# Editing a nanobody against a YCII-related protein

The target is a bacterial YCII-related domain-containing protein, or possibly one domain of it.

Target sequence: MRFMIQVRATATSERGDPPGPEYAELFEQMGAFHEEMARAGVLLDGAGLRPSRDGWRQRYHADGRMERIDGPFAEAKELIAGYTLIQVRSVEEAQAWASRFPKPFVGIDCEIEVRRLYEEADFGPGGDMEIQRA

Starting nanobody: EVQLVESGGGLVQAGGSLRLSCVASGITLSRFNLAWYRQPPGNERDWVATIFFGQPFYADSVKGRFTVSRDNAKNTLYLQMNSLEPEDTATYYCWDYGNKIWGQGTLVTVSS

Structure prediction before any mutation:
């Protein structure tokens, strides 16, 4: 089963300021943690995201209208600054890895959110998301 | 043998450019956290640039002039140094946070 660890955006990440020398320890801790996951065979991917000013939303209306809304977006708590994708054998294993995720910002309140991915079996016979035909 | 070997250093005039390479042998470079450091003559080793999950970060003194990159197929970390200044004179080292190994260093001398 796969999980995505999402680093919640903050005012710091949305400003996009270059990190200062106080981030050296964070880089070391985060790198070492992700390398440990890679050596254990659980790490699939990970990246940082640019501030929302470099992004956009495609909005779809129920009536079929579409629009593009360029960033920035004011609600940083609804944005992510980065993600880590893992593959593990159980929810308990995912929780164990996530509990060790280093604090991703220096000197501010911050948050990670961990979400489970759908798998093909979820859509197949007997899966939770099997498409109903009648 | 497990090692990191830097190359591309040398003597260059102020305003010039150099590209440094760091080739790993006997190991694969960490996928997530690689850095360049430099040690000016008679000084401590200073952080220069990092690639962290593909995202580059730079010390203020080199920002806009240096570019860190990697080529996974060649197991190589690069540092492109442009608009070199005499203050950039140092021995440059690559550091692999994941494997906890330093390179041997390559000397860069920038003359006025």
């Amino acid at each position: 089963m796969r999980f995505m660890i999402q680093v919640r955006a903050t005012a710091t990440s949305e400003r996009g300021d270059p990190p200062g020398p106080e981030y050296a320890e964070l880089f070391e801790q985060m790198g070492a943690f992700h390398e440990e996951m890679a050596r254990a065979g659980v790490l699939l991917d990970g990246a940082g995201l640019r501030p929302s000013r470099d992004g956009w939303r495609q909005r779809y209306h129920a009536d079929g209208r579409m629009e593009r809304i360029d960033g920035p977006f004011a609600e940083a708590k609804e944005l992510i600054a980065g993600y880590t994708l893992i593959q593990v054998r159980s929810v308990e294993e995912a929780q164990a890895w996530a509990s060790r995720f280093p604090k991703p910002f220096v000197g501010i309140d911050c948050e990670i959110e961990v979400r489970r991915l759908y798998e093909e079996a979820d859509f197949g016979p007997g899966g939770d998301m099997e498409i109903q035909r009648a | 043998e497990v090692q990191l070997v830097e190359s591309g250093g040398g003597l260059v005039q102020a305003g010039g450019s150099l590209r440094l390479s760091c080739v790993a042998s006997g190991i694969t470079l960490s996928r997530f956290n690689l850095a360049w450091y430099r040690q000016p003559p008679g000084n401590e080793r200073d952080w220069v640039a990092t690639i962290f999950f593909g995202q580059p970060f730079y010390a203020d003194s080199v920002k806009g002039r240096f570019t860190v990159s990697r080529d996974n197929a060649k197991n190589t970390l690069y540092l492109q140094m442009n608009s070199l200044e005499p203050e950039d004179t140092a021995t440059y080292y690559c550091w692999d946070y994941g494997n906890k190994i330093w390179g041997q260093g390559t000397l860069v001398t920038v003359s006025s």

The site on the target spans a helical surface from Leu26 to Arg39, a loop containing Pro18 and Pro19, and a stretch running from Leu43 into a strand through Gly48. Numbering is sequential along each chain and follows no antibody scheme. All structures and binding outcomes here come from computation, not experiment. Each candidate is compared with the parent sequence, the best design up to that point.

## F53H

Histidine replaces Phe53 in the binder's CDR2. The starting nanobody has no reliably predicted position on the target, so the old contacts are unknown. Computed binding goes down. The candidate cannot be placed reliably either, leaving no structural explanation.

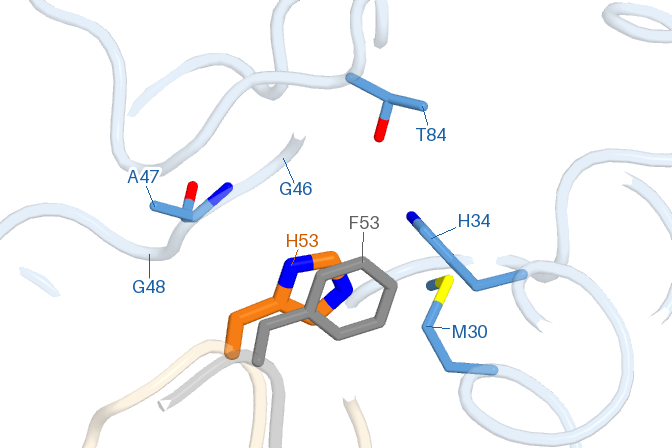
F53H near target Met30 and Gly48, with the old side chain gray, the new one orange and target residues blue. Each close-up shows one of several predicted models, with close polar atoms joined by dashes; some don't hold up in repeat predictions, and the text doesn't count them.

## G98D

In CDR3, Gly98, whose contacts are also unknown, becomes aspartate. Computed binding falls, and the starting sequence remains the parent. The binding mode is still too uncertain to show why.

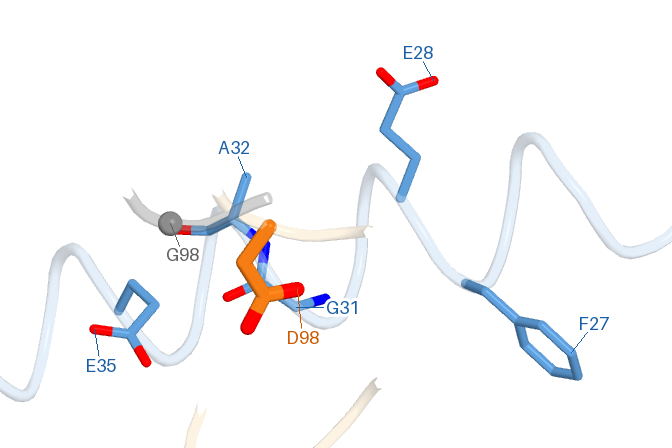
G98D with target Glu28, Gly31, Ala32 and Glu35.

## N33A

Asn33 of CDR1, with no assignable partners, is shortened to alanine. Computed binding goes up, and N33A enters the parent sequence. The nanobody now has a credible placement, with Ala33 grazing target Phe27 and Gly31. A small nonpolar side chain probably lets the helix approach more closely.

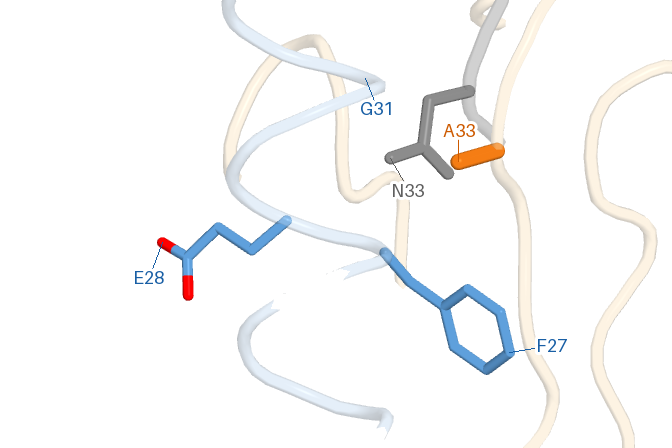
N33A with target Phe27, Glu28 and Gly31.

## F32Y

Binder Phe32, which rests against target His34, Glu35 and Leu43, gains a hydroxyl group. Computed binding is about the same, so phenylalanine stays. Tyr32 keeps target His34 and Leu43 but leaves Glu35, while binder Phe53 picks up target Met30. These changes may offset each other.

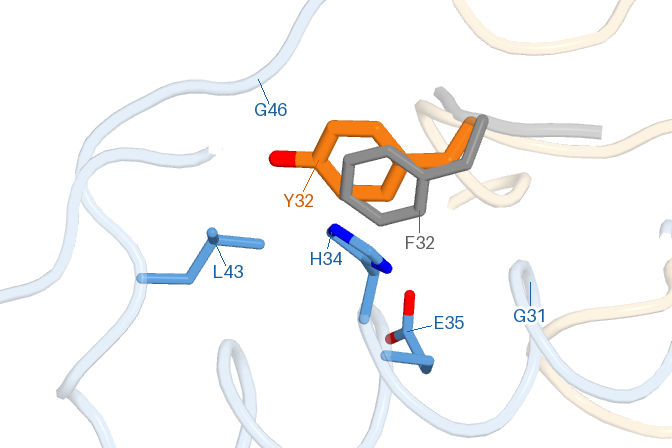
F32Y with target His34, Glu35 and Leu43.

## S30N

Ser30 of CDR1 only brushes target Glu35, and this candidate puts asparagine there. The edit raises computed binding and is kept. Asn30 hydrogen-bonds to target Glu35 and the backbone of target Gly31, while binder Phe32 trades target Glu35 for Gly46. The longer amide apparently reaches polar partners that serine cannot.

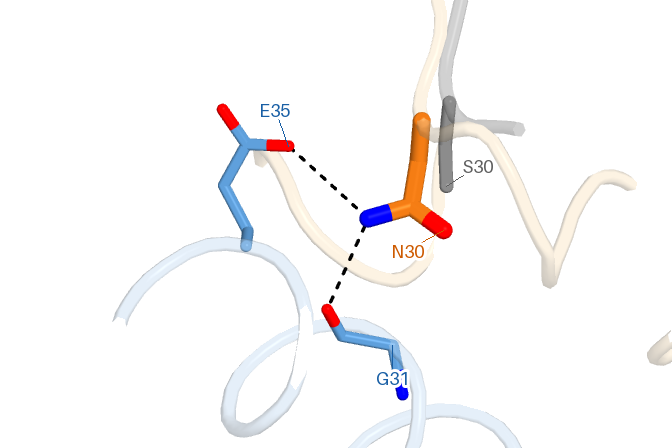
S30N with target Gly31 and Glu35.

## F32I

Binder Phe32, now against target His34, Leu43 and Gly46, becomes isoleucine. Computed binding rises, making this the parent sequence. Ile32 contacts target Met30, His34 and Gly46. Binder Phe53 also gains target Met30, although binder Phe52 loses target Leu26. A compact, branched side chain may fit between helix and strand better than either aromatic ring.

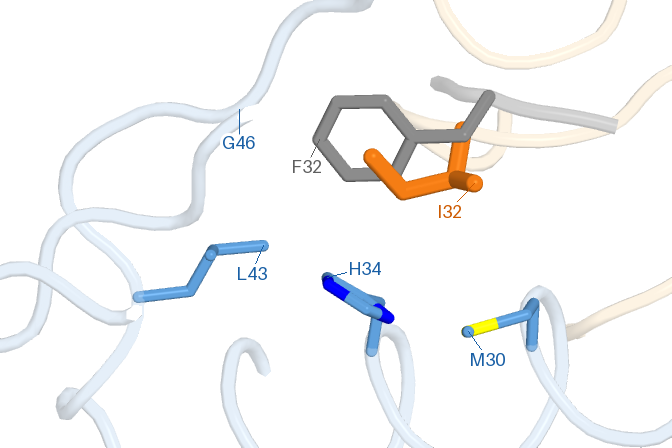
F32I with target Met30, His34, Leu43 and Gly46.

## F52Y + F57Y

Two CDR2 residues become tyrosine: Phe52, which lies against target Phe27 and Met30, and Phe57, which meets target Pro19 and Phe27. Computed binding hardly moves, and neither edit is retained. Tyr52 keeps the same partners, while Tyr57 exchanges target Phe27 for Pro18. Preserving the rings seems to preserve comparable packing.

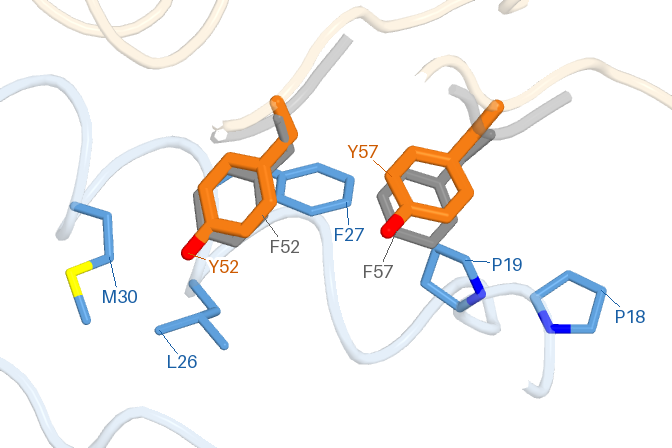
F52Y + F57Y with target Pro18, Pro19, Phe27 and Met30.

## G98N

Binder Gly98, in light contact with target Gly31, Ala32 and Glu35, becomes asparagine. Computed binding drops sharply, so glycine stays. Asn98 presses against target Gly31 and Glu35, and some packing appears elsewhere. However, binder Asn30 loses its hydrogen bond to target Glu35, binder Asn99 leaves that glutamate, and binder Phe57 leaves target Phe27. A side chain here may crowd the helix, which would also fit the aspartate result.

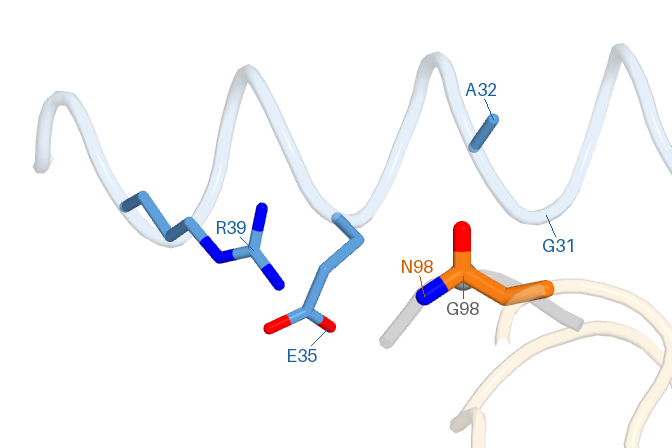
G98N with target Gly31, Ala32, Glu35 and Arg39.

## R31M

Arg31 of CDR1 touches target Leu43 and forms a salt bridge with target Asp45. With methionine in its place, computed binding goes down, and the parent is unchanged. Met31 finds no lasting partner, and binder Asn30 and Phe53 lose target Gly31 and Met30, respectively. Removing the charge pair without compensation probably loosens this edge.

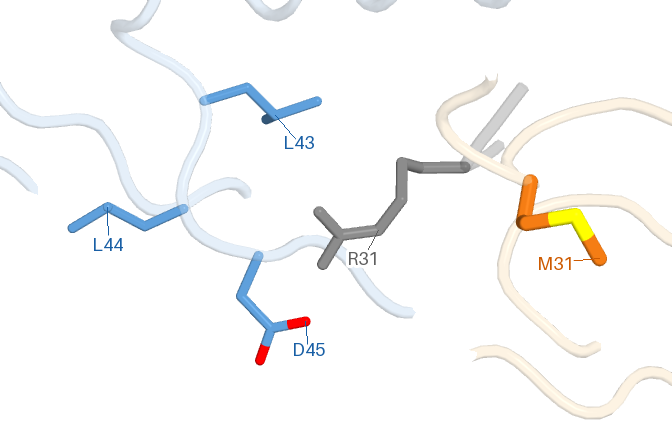
R31M with target Leu43, Leu44 and Asp45.

## T50W

Thr50 of CDR2, which sits against target Phe27, is enlarged to tryptophan. Computed binding declines, and the edit is dropped. Trp50 reaches target Pro19 as well as Phe27, and binder Phe52 regains target Leu26. The contacts alone do not explain the decline, though the bulky ring may fit awkwardly.

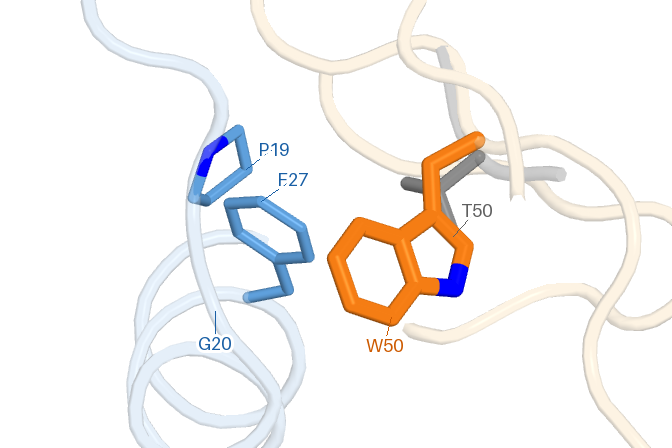
T50W with target Pro19, Gly20 and Phe27.

## F52Y

Binder Phe52, against target Phe27 and Met30, now becomes tyrosine on its own. Computed binding holds roughly level, and the parent stands. Tyr52 has the same partners, suggesting that the ring does the work and the hydroxyl is merely tolerated.

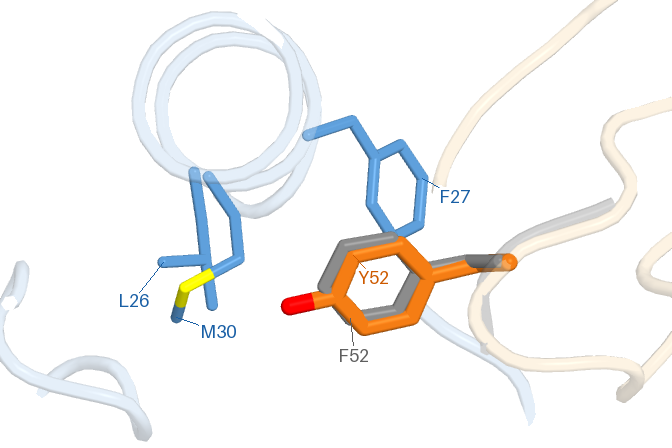
F52Y with target Leu26, Phe27 and Met30.

## R31M + N99K

Methionine replaces binder Arg31, the partner of target Leu43 and Asp45. Lysine replaces Asn99 of CDR3, which touches target Glu35 and hydrogen-bonds to target Arg39. Computed binding goes up, and both edits are carried forward.

Met31 lies against target Leu43 and Asp45. Lys99 forms a salt bridge with target Glu35, although binder Asp96 now sits near that same negative charge. Since R31M alone lowers computed binding in the same parent, N99K appears to supply the gain, probably through its salt bridge. Whether methionine helps once lysine is present is untested.

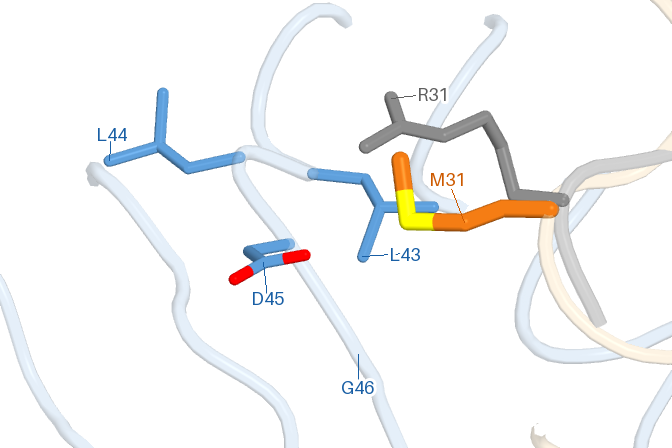
R31M with target Leu43, Leu44, Asp45 and Gly46.

## Y97R

Tyr97 of CDR3 covers target Phe27 and Glu28, and here becomes arginine. Computed binding falls steeply, so tyrosine stays. The nanobody can no longer be placed with confidence. A positive charge near target Glu28 seems a poor substitute for a broad ring against the helix.

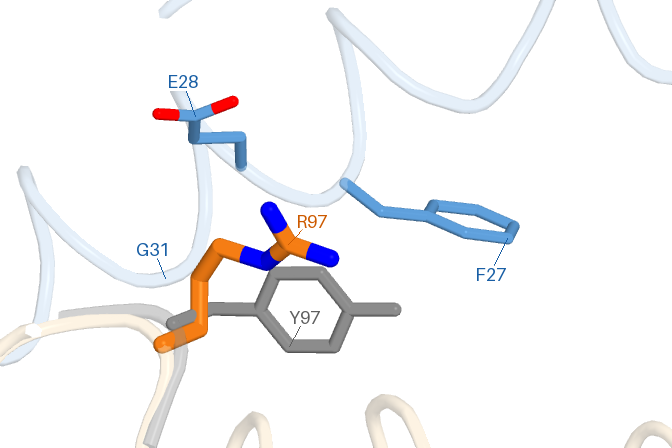
Y97R with target Phe27, Glu28 and Gly31.

## F52W + F57W

Tryptophans replace binder Phe52, now touching target Leu26, Phe27 and Met30, and binder Phe57, touching target Pro18, Pro19 and Phe27. A large drop in computed binding follows, and the pair is discarded.

Trp52 retains only target Phe27, while Trp57 keeps its partners and adds a hydrogen bond to the backbone of target Asp17. The nanobody shifts, and its Asn30 loses hold of target Gly31 and Glu35. Extra bulk probably displaces the interface, but neither edit can be singled out.

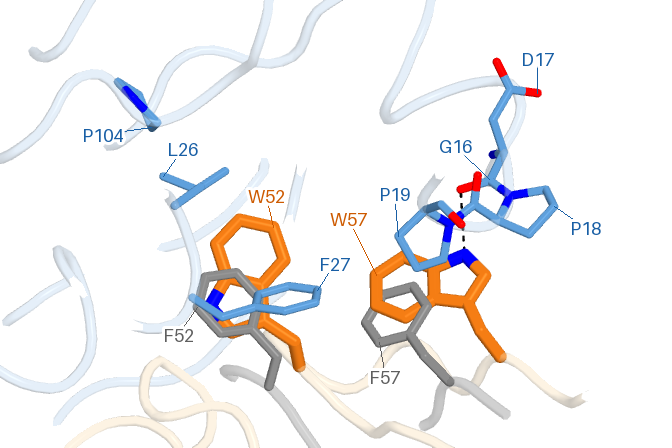
F52W + F57W with target Asp17, Pro18, Pro19, Leu26 and Phe27.

## F53L

Binder Phe53 nestles against target Met30, Gly46 and Ala47, and its backbone hydrogen-bonds to that of target Gly48. Substituting leucine sends computed binding far down, and the parent is retained. Leu53 touches target Ala47 and Gly48 without the backbone bond, and binder Ile32 loses target Gly46. Leucine may be too short to span helix and strand.

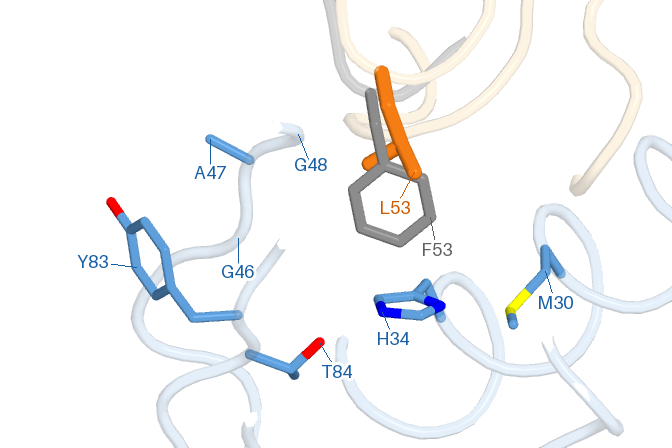
F53L with target Met30, Gly46, Ala47 and Gly48.

## F53H

Histidine again replaces binder Phe53, this time in a parent where the residue engages target Met30 and Gly46 through Gly48. Computed binding goes down by a wide margin, so phenylalanine stays. His53 keeps target Ala47 and the backbone bond, and adds a hydrogen bond to the backbone of target Gly48. Yet it loses target Met30 and Gly46, as leucine does. Polar bonding apparently cannot replace the larger hydrophobic ring.

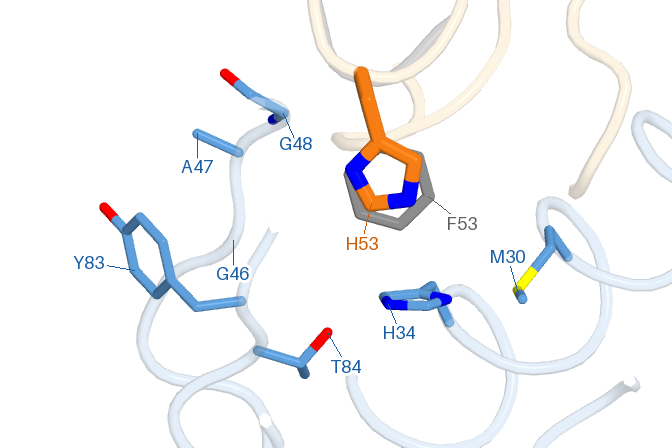
F53H with target Met30, Gly46, Ala47 and Gly48.

## D96G

Asp96 of CDR3, whose negative charge lies near that of target Glu35, becomes glycine. Computed binding drops heavily, and aspartate is kept. Gly96 makes no persistent contact, binder Asn30 loses target Gly31 and Glu35, and binder Lys99 approaches the positive target Arg39. Aspartate may help shape CDR3, a role that could outweigh the repulsion.

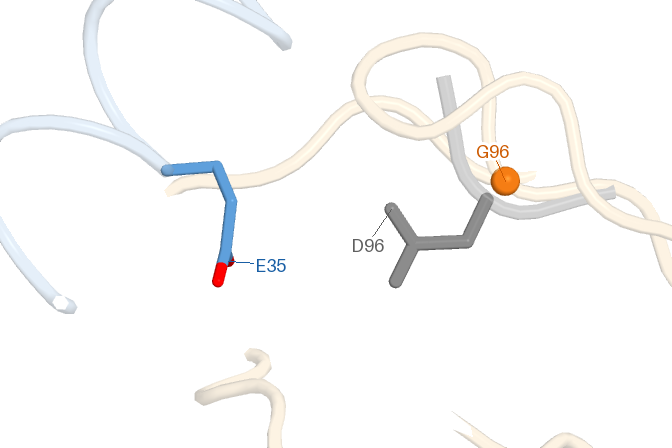
D96G with target Glu35.

## The resulting design

The best design is the R31M + N99K candidate, which carries S30N + R31M + F32I + N33A + N99K in all. Its computed binding is far above that of the start, and its interface is confidently predicted.

Final sequence: EVQLVESGGGLVQAGGSLRLSCVASGITLNMIALAWYRQPPGNERDWVATIFFGQPFYADSVKGRFTVSRDNAKNTLYLQMNSLEPEDTATYYCWDYGKKIWGQGTLVTVSS

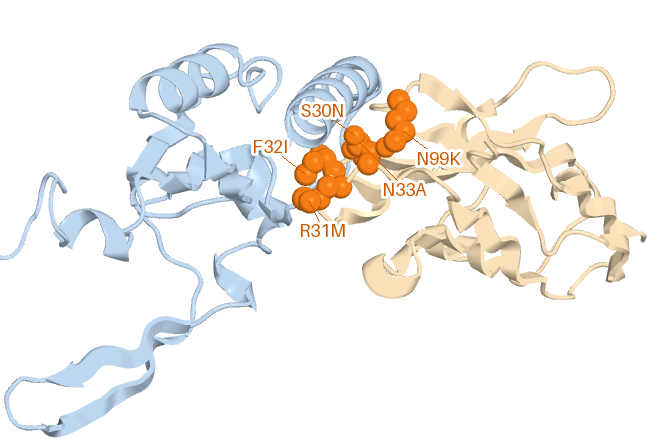
The whole final complex, with the target pale blue, the binder pale orange and side chains that differ from the start as orange spheres.

## What this target wants from a binder

The predictions favor an aromatic core. Binder Phe52, Phe57 and Tyr97, together with the smaller Thr50, gather around target Phe27. Binder Phe53 links target Met30 to the strand and bonds to the backbone of target Gly48. Tyrosine is tolerated at binder position 52, alone or together with 57.

Near the target helix, the models prefer compact binder residues: isoleucine at 32, alanine at 33 and glycine at 98. They also favor polar partners for target Glu35, namely an amide at binder position 30 and a positive charge at 99. Binder Met31 rests against target Leu43 and Asp45, but has no demonstrated benefit of its own.

On the binder, the predictions argue against tryptophan at 50 or at 52 and 57 together, leucine or histidine at 53, glycine at 96, arginine at 97, and aspartate or asparagine at 98. Several of these edits create new contacts while computed binding goes down, so each added contact must be weighed against what the rest of the interface gives up.